# Designing a minibinder for a bacterial YbhB/YbcL protein

The target is a bacterial YbhB/YbcL family Raf kinase inhibitor-like protein.

Target sequence: MKVSFADSAWNGEQIPDGQQCSKFWGQGATPSLRVENIPAGANAIIVEFNDRDYSPLSDDGGHGKIGFWVSEGSGRALLPSVPGETDPLPTGSFVEETNRATGDYATPGYLPPCSGGRDHAYFAEVKAVRKVKGAGKPKVLATVKIELGSY

Starting binder: QPVTDADIAAFLDPEFRERLFDESPERYFKFFNRLIGGTKDPEIRRRLLAANAPEADRLGGKP

Backbone model:
């Protein structure tokens, strides 16, 4: 499976200006992603967002898990940008798991980069899954990491 | 809006950035965020990040 940015503003080196959390006057949204070579049997892509440099949110989608329904057998998908700090999301997307932030950072859904400019490295795990609604944990069929950039 | 050498020099001046923060934390962080998002030189980025660290701490920037 292969993942790339569909929006040239994202380069994996710097978080684009304005993509930080609202606490630092941003309107962050998820990057639009092109996903290729999706395994057969996948019906969703789950993007798990993490901050490498903040241990409580450094794994298992600490910045939130955003899901996208995909057509089975197409082998590729274009994932749209969805707003951060928002639940519910537009049709075709969903909050699989809200971010684990606490206190003043407790927001619904995806938490955008919120370090205040401490040069944290943000990354995502993009998972092709078989998800049956209401049937518990999705079956992971493939995983790829993508670096989002530093903030 | 493009980042200029004059913008970088202004933010790296402690008196200027402290006055800007005291006037408006919003204007301060919008200025900083534009600079850090538009600056690719690793040395300039390190200087901007170091200059911003106290204000990131004041607002409790973490994740």
């Amino acid at each position: 499976m292969k993942v790339s940015f569909a929006d040239s503003a994202w380069n994996g080196e710097q978080i684009p200006d304005g993509q930080q959390c609202s606490k630092f006057w941003g309107q962050g949204a998820t990057p639009s992603l092109r996903v290729e070579n999706i395994p057969a049997g996948a019906n969703a892509i789950i993007v798990e967002f993490n901050d490498r440099d903040y241990s409580p949110l450094s794994d298992d989608g600490g910045h939130g898990k955003i899901g996208f329904w995909v057509s089975e057998g197409s082998g590729r998908a274009l994932l749209p940008s969805v707003p951060g700090e928002t639940d519910p999301l537009p049709t075709g997307s969903f909050v699989e798991e809200t971010n684990r932030a606490t206190g003043d950072y407790a927001t619904p859904g995806y938490l955008p980069p919120c370090s205040g400019g401490r040069d944290h490295a943000y990354f995502a795990e993009v998972k092709a899954v078989r998800k049956v609604k209401g049937a518990g944990k999705p079956k992971v069929l493939a995983t790829v990491k993508i670096e989002l950039g530093s903030y | 809006q493009p980042v200029t050498d004059a913008d970088i020099a202004a933010f790296l001046d402690p008196e200027f950035r402290e006055r800007l923060f005291d006037e408006s934390p919003e204007r301060y962080f919008k200025f900083f965020n534009r600079l850090i998002g538009g600056t690719k030189d690793p040395e300039i980025r390190r200087r901007l990040l170091a200059a911003n660290a106290p204000e990131a701490d004041r607002l409790g920037g973490k994740p």

All structures and effects on binding described here come from computational prediction, not laboratory measurement.

## The C-terminal tail and helix 3

The predicted effect of Lys62Ser on binding is negative, so the starting binder remains the current lead. In the binder's tail, Lys62 lies against target Tyr54, and its backbone hydrogen-bonds to target Tyr105, Cys114 and His120. Serine keeps only the Tyr105 bond, and neighbouring Pro63 loses target Leu57 and Leu111. The long side chain may help seat the tail.

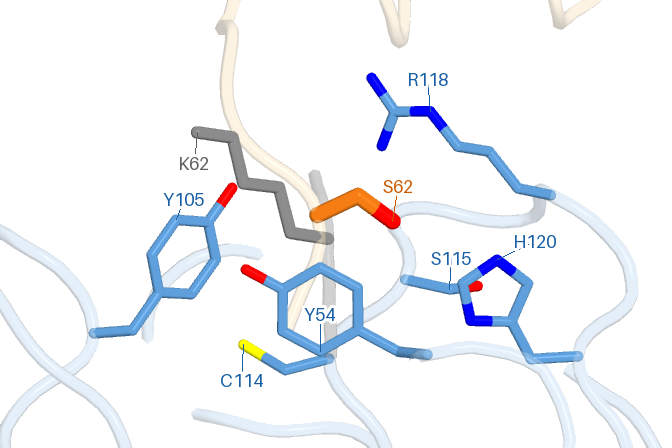
Lys62Ser near target Tyr54, Tyr105, Cys114 and His120, with the old side chain gray, the new one orange and target residues blue. Throughout, dashed lines are the polar contacts of just the one model drawn; only those that persist from model to model count as bonds in the text.

The computed outcome for Phe29Ile, against the current lead, is a large loss. Both side chains reach from helix 3 to target Phe24 and Trp25, but with isoleucine, binder Asn33 loses its hydrogen bonds to target Phe24 and Tyr151. The flat ring probably positions the helix better than a branched chain does.

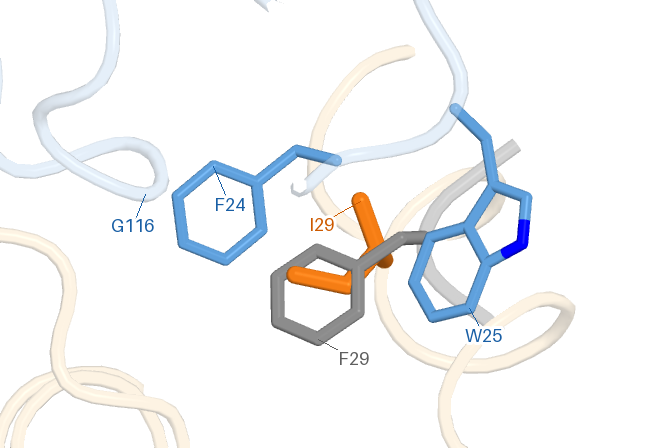
Phe29Ile beside target Phe24, Trp25 and Gly116.

If Glu26Tyr were made, binding would probably be severely compromised. Glu26, in helix 3, rests against target Trp25. The tyrosine candidate yields no reliable bound structure, so contacts cannot explain the result.

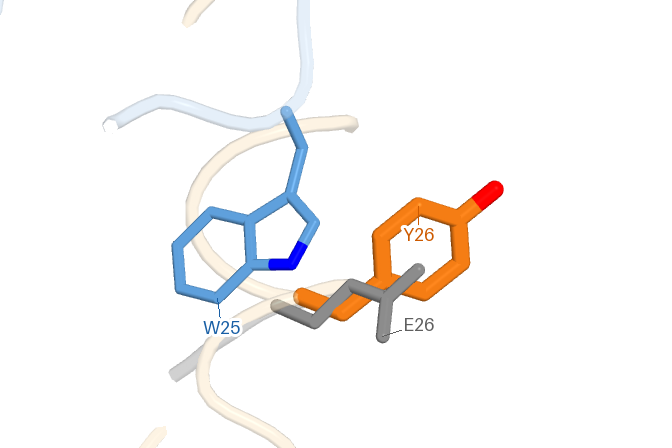
Glu26Tyr beside target Trp25.

## The loop after helix 3

For the Thr39Asn candidate, the modelled interface binds about the same, and the edit is not kept. Binder Thr39 only grazes target Gln14, whereas Asn39 hydrogen-bonds to it through the backbone. An extra bond need not bring a net gain.

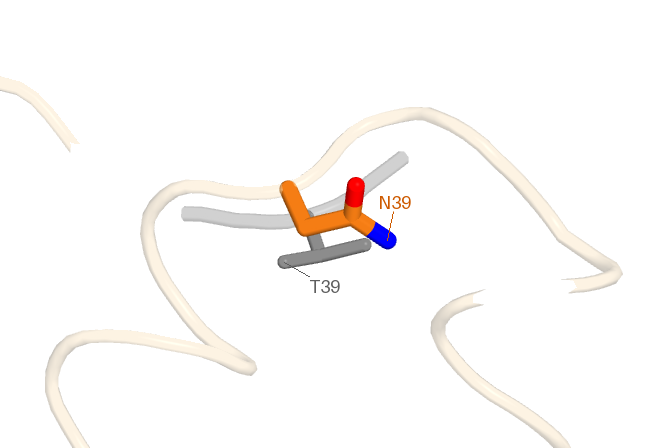
Thr39Asn, with no target residue close enough to be drawn.

The predicted effect of Lys40Phe is positive, and this candidate becomes the current lead. Binder Lys40 hardly reaches target Gln14, while the phenylalanine ring settles against it. Binder Arg45 also gains a bond to target Ser150, and Lys62 a contact with target Tyr105. Both appear in the neutral Thr39Asn candidate too, so the ring's covering of Gln14 is the likelier cause.

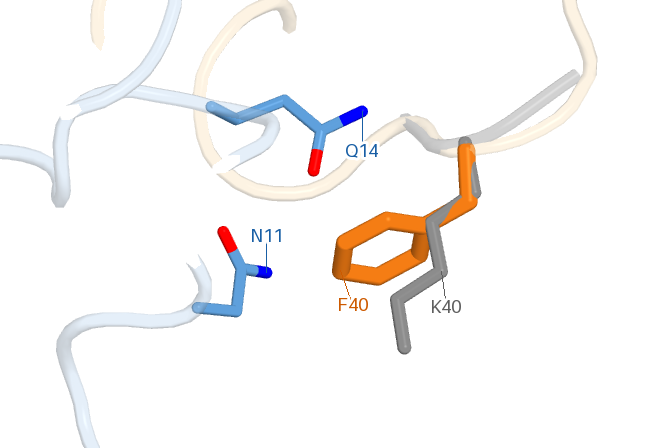
Lys40Phe near target Asn11 and Gln14.

## The contact faces of helices 3 and 4

Against the current lead, the computed outcome for Asn33Thr is a loss. From helix 3, Asn33 touches target Gln20 and hydrogen-bonds to target Tyr151 and the Phe24 backbone. Threonine only brushes this site, probably because it is too short to replace the amide.

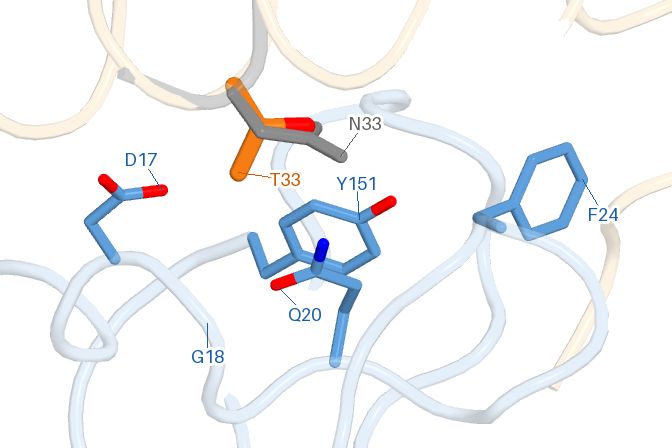
Asn33Thr among target Asp17, Gln20, Phe24 and Tyr151.

If Leu59Ile were made, binding would probably be little changed, so leucine stays. At the end of helix 4, Leu59 contacts target Phe24 and Trp25, and its backbone bonds to target Lys23. Isoleucine gives up that bond and Trp25 but leans on Lys23 and Phe24, an apparently even trade.

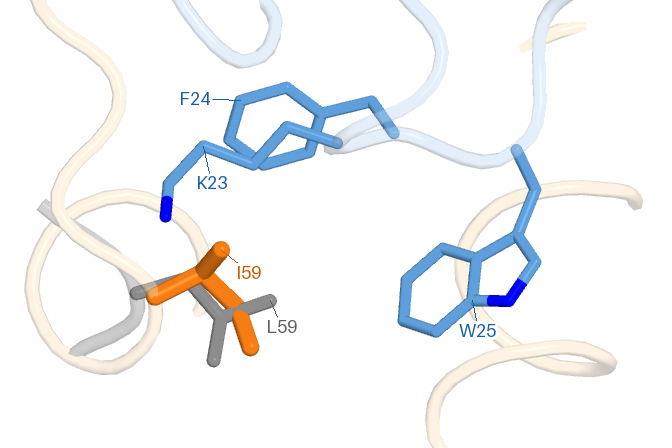
Leu59Ile beside target Lys23, Phe24 and Trp25.

The Leu49Arg candidate is predicted to bind far worse. Leu49, in helix 4, lies against target Asp119. Arginine adds a salt bridge to it and a hydrogen bond to target Ser150, but binder Arg45 loses its own links to those residues. The new charge seems to displace an existing partner.

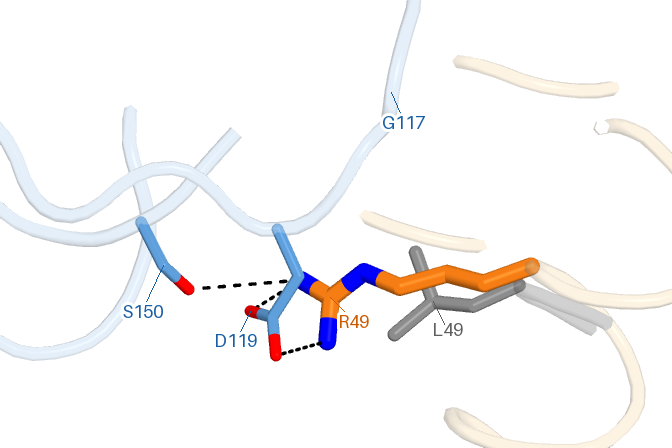
Leu49Arg near target Gly117, Asp119 and Ser150.

## The tail pocket and the flanking helices

The modelled effect of Pro63Val is positive, and it joins the current lead. The binder's terminal proline sits among target Tyr54, Leu57, Tyr105, Leu111 and Cys114. Valine keeps the first three, adds side-chain contact with target His63 and forms a backbone bond with Cys114. Unlike proline, valine has a backbone NH to donate, which may outweigh the hydrogen bonds lost elsewhere in the tail.

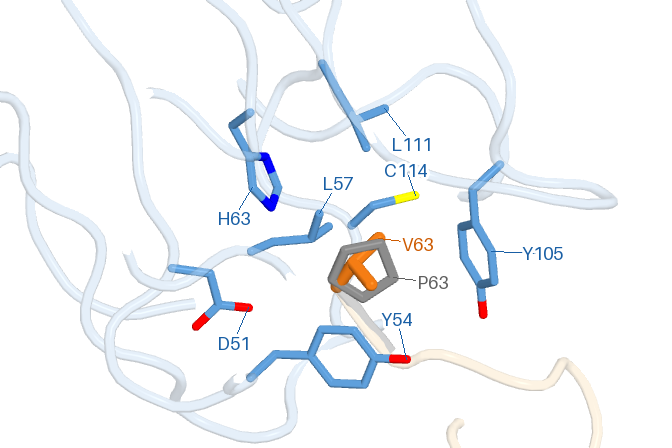
Pro63Val among target Tyr54, Leu57, His63, Tyr105 and Cys114.

The computed outcome for Glu26Met + Gly61Asn + Val63Ile, against the current lead, is a large loss. Binder Met26 still meets target Trp25, Asn61 adds contacts with target Phe24 and Tyr105, and Ile63 stays in the pocket but loses target His63. Binder Leu59 and Gly60 lose their backbone bonds to the target. The tail may be crowded, but no single edit can be blamed.

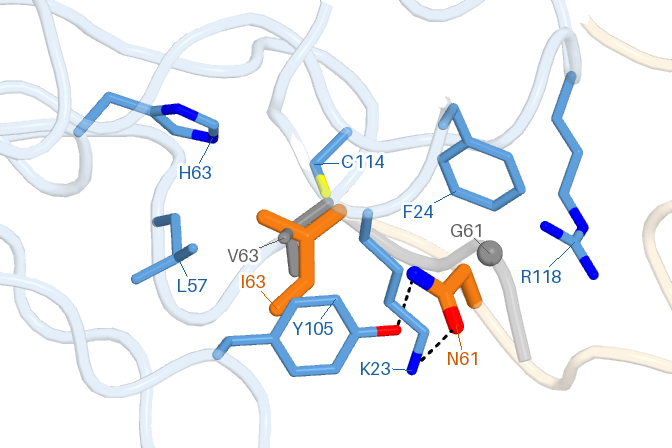
Val63Ile and Gly61Asn near target Phe24, Leu57, His63, Tyr105 and Cys114.

If Phe32Ile + Arg34Lys + Arg45Lys were made, binding would probably be compromised. In helix 3, Ile32 loses the contact that phenylalanine makes with target Gly117, and Lys34 loses a faint one with target Asp17. In helix 4, Lys45 keeps the salt bridge to target Asp119 but not the bond to Ser150. Binder Asn33 also loses its bond to target Phe24, and any of these changes could contribute.

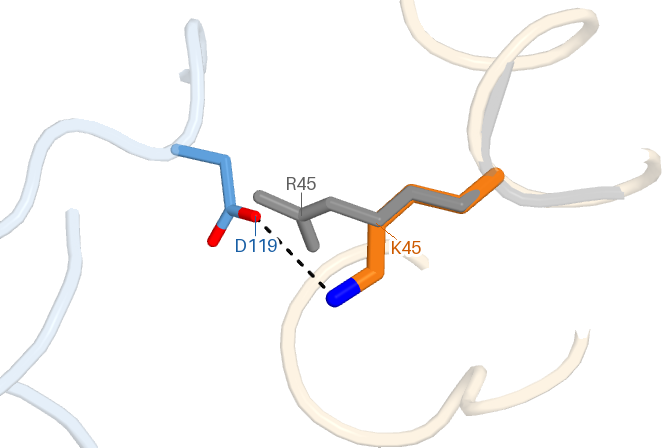
Arg45Lys beside target Asp119, with the old binder laid onto the new pose.

For the Lys30Arg candidate, the modelled interface binds no differently, and lysine is retained. Both side chains extend from helix 3 along target Trp25, suggesting that either long, positive residue suits the ring.

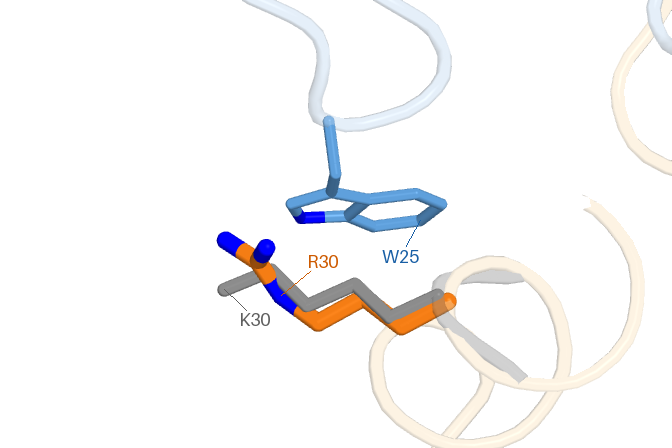
Lys30Arg beside target Trp25.

The predicted effect of Pro25Trp + Glu26Leu + Lys62Phe is strongly negative. In the current lead, binder Pro25 and Glu26 touch target Trp25, while Lys62 lies against target Tyr54 and Tyr105. No trustworthy complex emerges for this candidate, so the cause remains open.

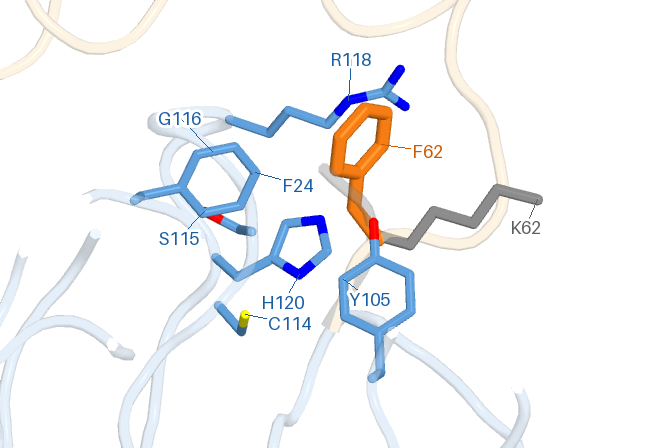
Lys62Phe near target Phe24, Tyr105, Cys114, Arg118 and His120.

## Around target Asp17, Asp119 and Trp25

Against the current lead, the computed outcome for Gly37Ala is a gain, and the edit is carried forward. At the end of helix 3, glycine only skims target Ile15 and Asp17, whereas alanine's methyl group rests on Asp17. It plausibly fills a small gap, and alanine also favors a helix more than glycine does.

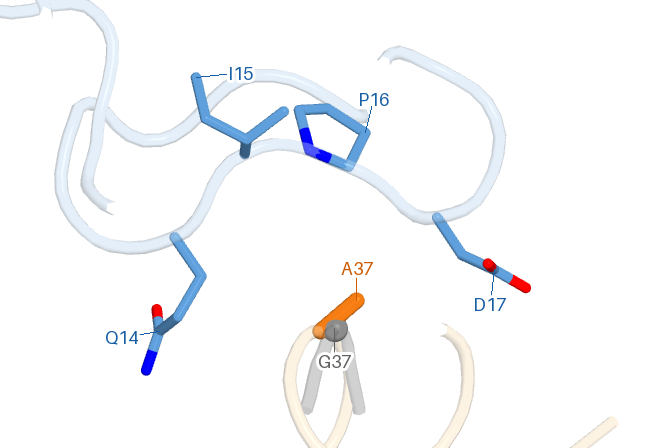
Gly37Ala beside target Gln14, Ile15, Pro16 and Asp17.

If Phe40His + Leu49Lys + Asp57Glu were made, binding would probably be badly compromised. Binder His40 swaps ring packing for a hydrogen bond to target Gln14, which binder Thr39 stops bonding to. Lys49 adds a salt bridge to target Asp119, and Glu57 preserves the one to target Arg118. The result echoes Leu49Arg, though this candidate does not isolate position 49.

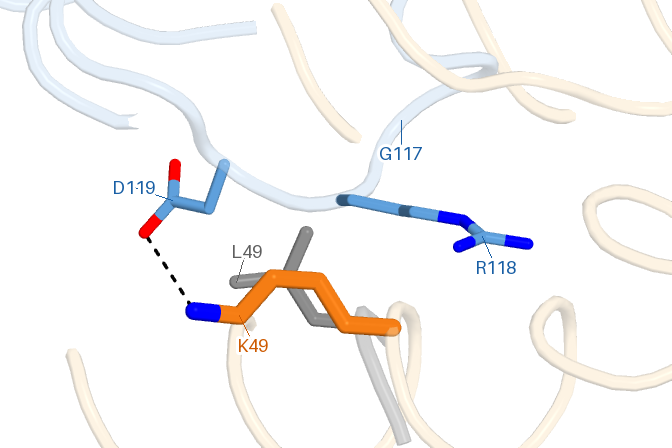
Leu49Lys near target Gly117, Arg118 and Asp119.

The Glu26Ile candidate is predicted to bind worse. Isoleucine still touches target Trp25, but binder Lys30 no longer does. Glutamate may hold that lysine in place by charge attraction one helical turn away, which none of the uncharged replacements could do.

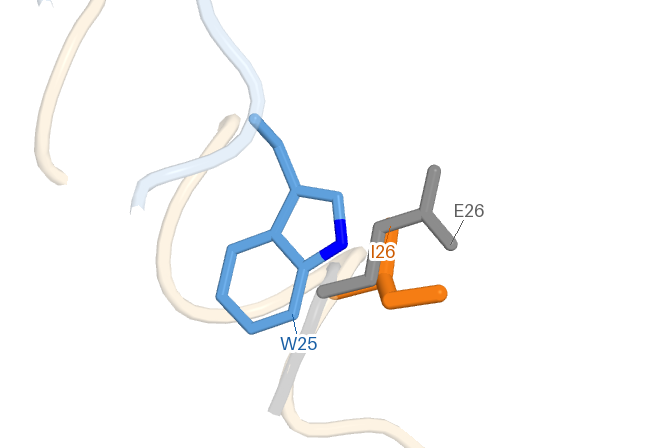
Glu26Ile beside target Trp25.

The modelled effect of Leu49Ile + Leu59Met + Gly61Ala is positive, and all three edits enter the current lead. Binder Ile49 stays against target Asp119, and Met59 retains leucine's contacts with target Lys23, Phe24 and Trp25. Ala61 keeps its backbone bond to target Arg118 and adds contact with Phe24. Closer nonpolar packing may explain the gain, but the credit cannot be divided among the edits.

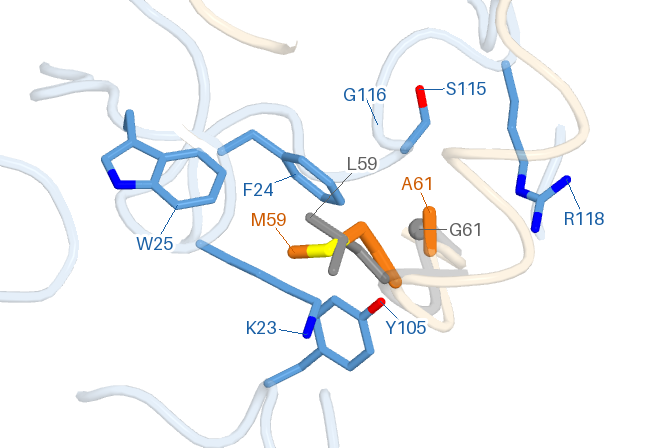
Gly61Ala and Leu59Met near target Lys23, Phe24, Trp25, Tyr105 and Arg118.

## What the target wants from a binder

The best design carries Gly37Ala + Lys40Phe + Leu49Ile + Leu59Met + Gly61Ala + Pro63Val. It is predicted to bind far better than the starting binder, with a confidently modelled interface.

Final binder: QPVTDADIAAFLDPEFRERLFDESPERYFKFFNRLIAGTFDPEIRRRLIAANAPEADRMGAKV

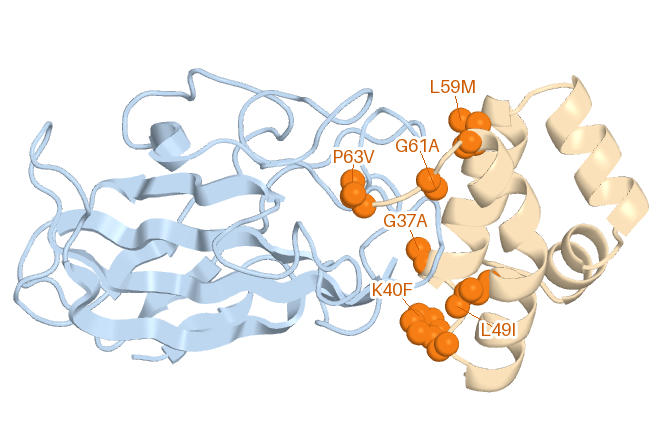
The final complex, with the target pale blue, the binder pale orange and side chains that differ from the start as orange spheres.

Around target Phe24 and Trp25, the predictions favor an aromatic ring at binder position 29, glutamate at 26, lysine or arginine at 30, and a sizeable nonpolar chain at 59. Binder Asn33 supplies the amide that links target Phe24 and Tyr151. Further along, they favor a small alanine at binder position 37 against target Asp17, and phenylalanine at 40 over target Gln14.

On helix 4, the favored designs pair Arg45 with target Asp119 and Asp57 with target Arg118, while position 49 stays nonpolar. In the tail, they keep Lys62, a small residue at 61, and valine at 63 in the pocket lined by target Tyr54, Leu57, His63 and Tyr105.

The predictions argue against hydrophobic replacements for binder Glu26, shorter branched residues at 29 or 33, serine at 62 and a positive charge at 49. Overall, they favor modest gains in packing over new polar contacts that disturb existing ones.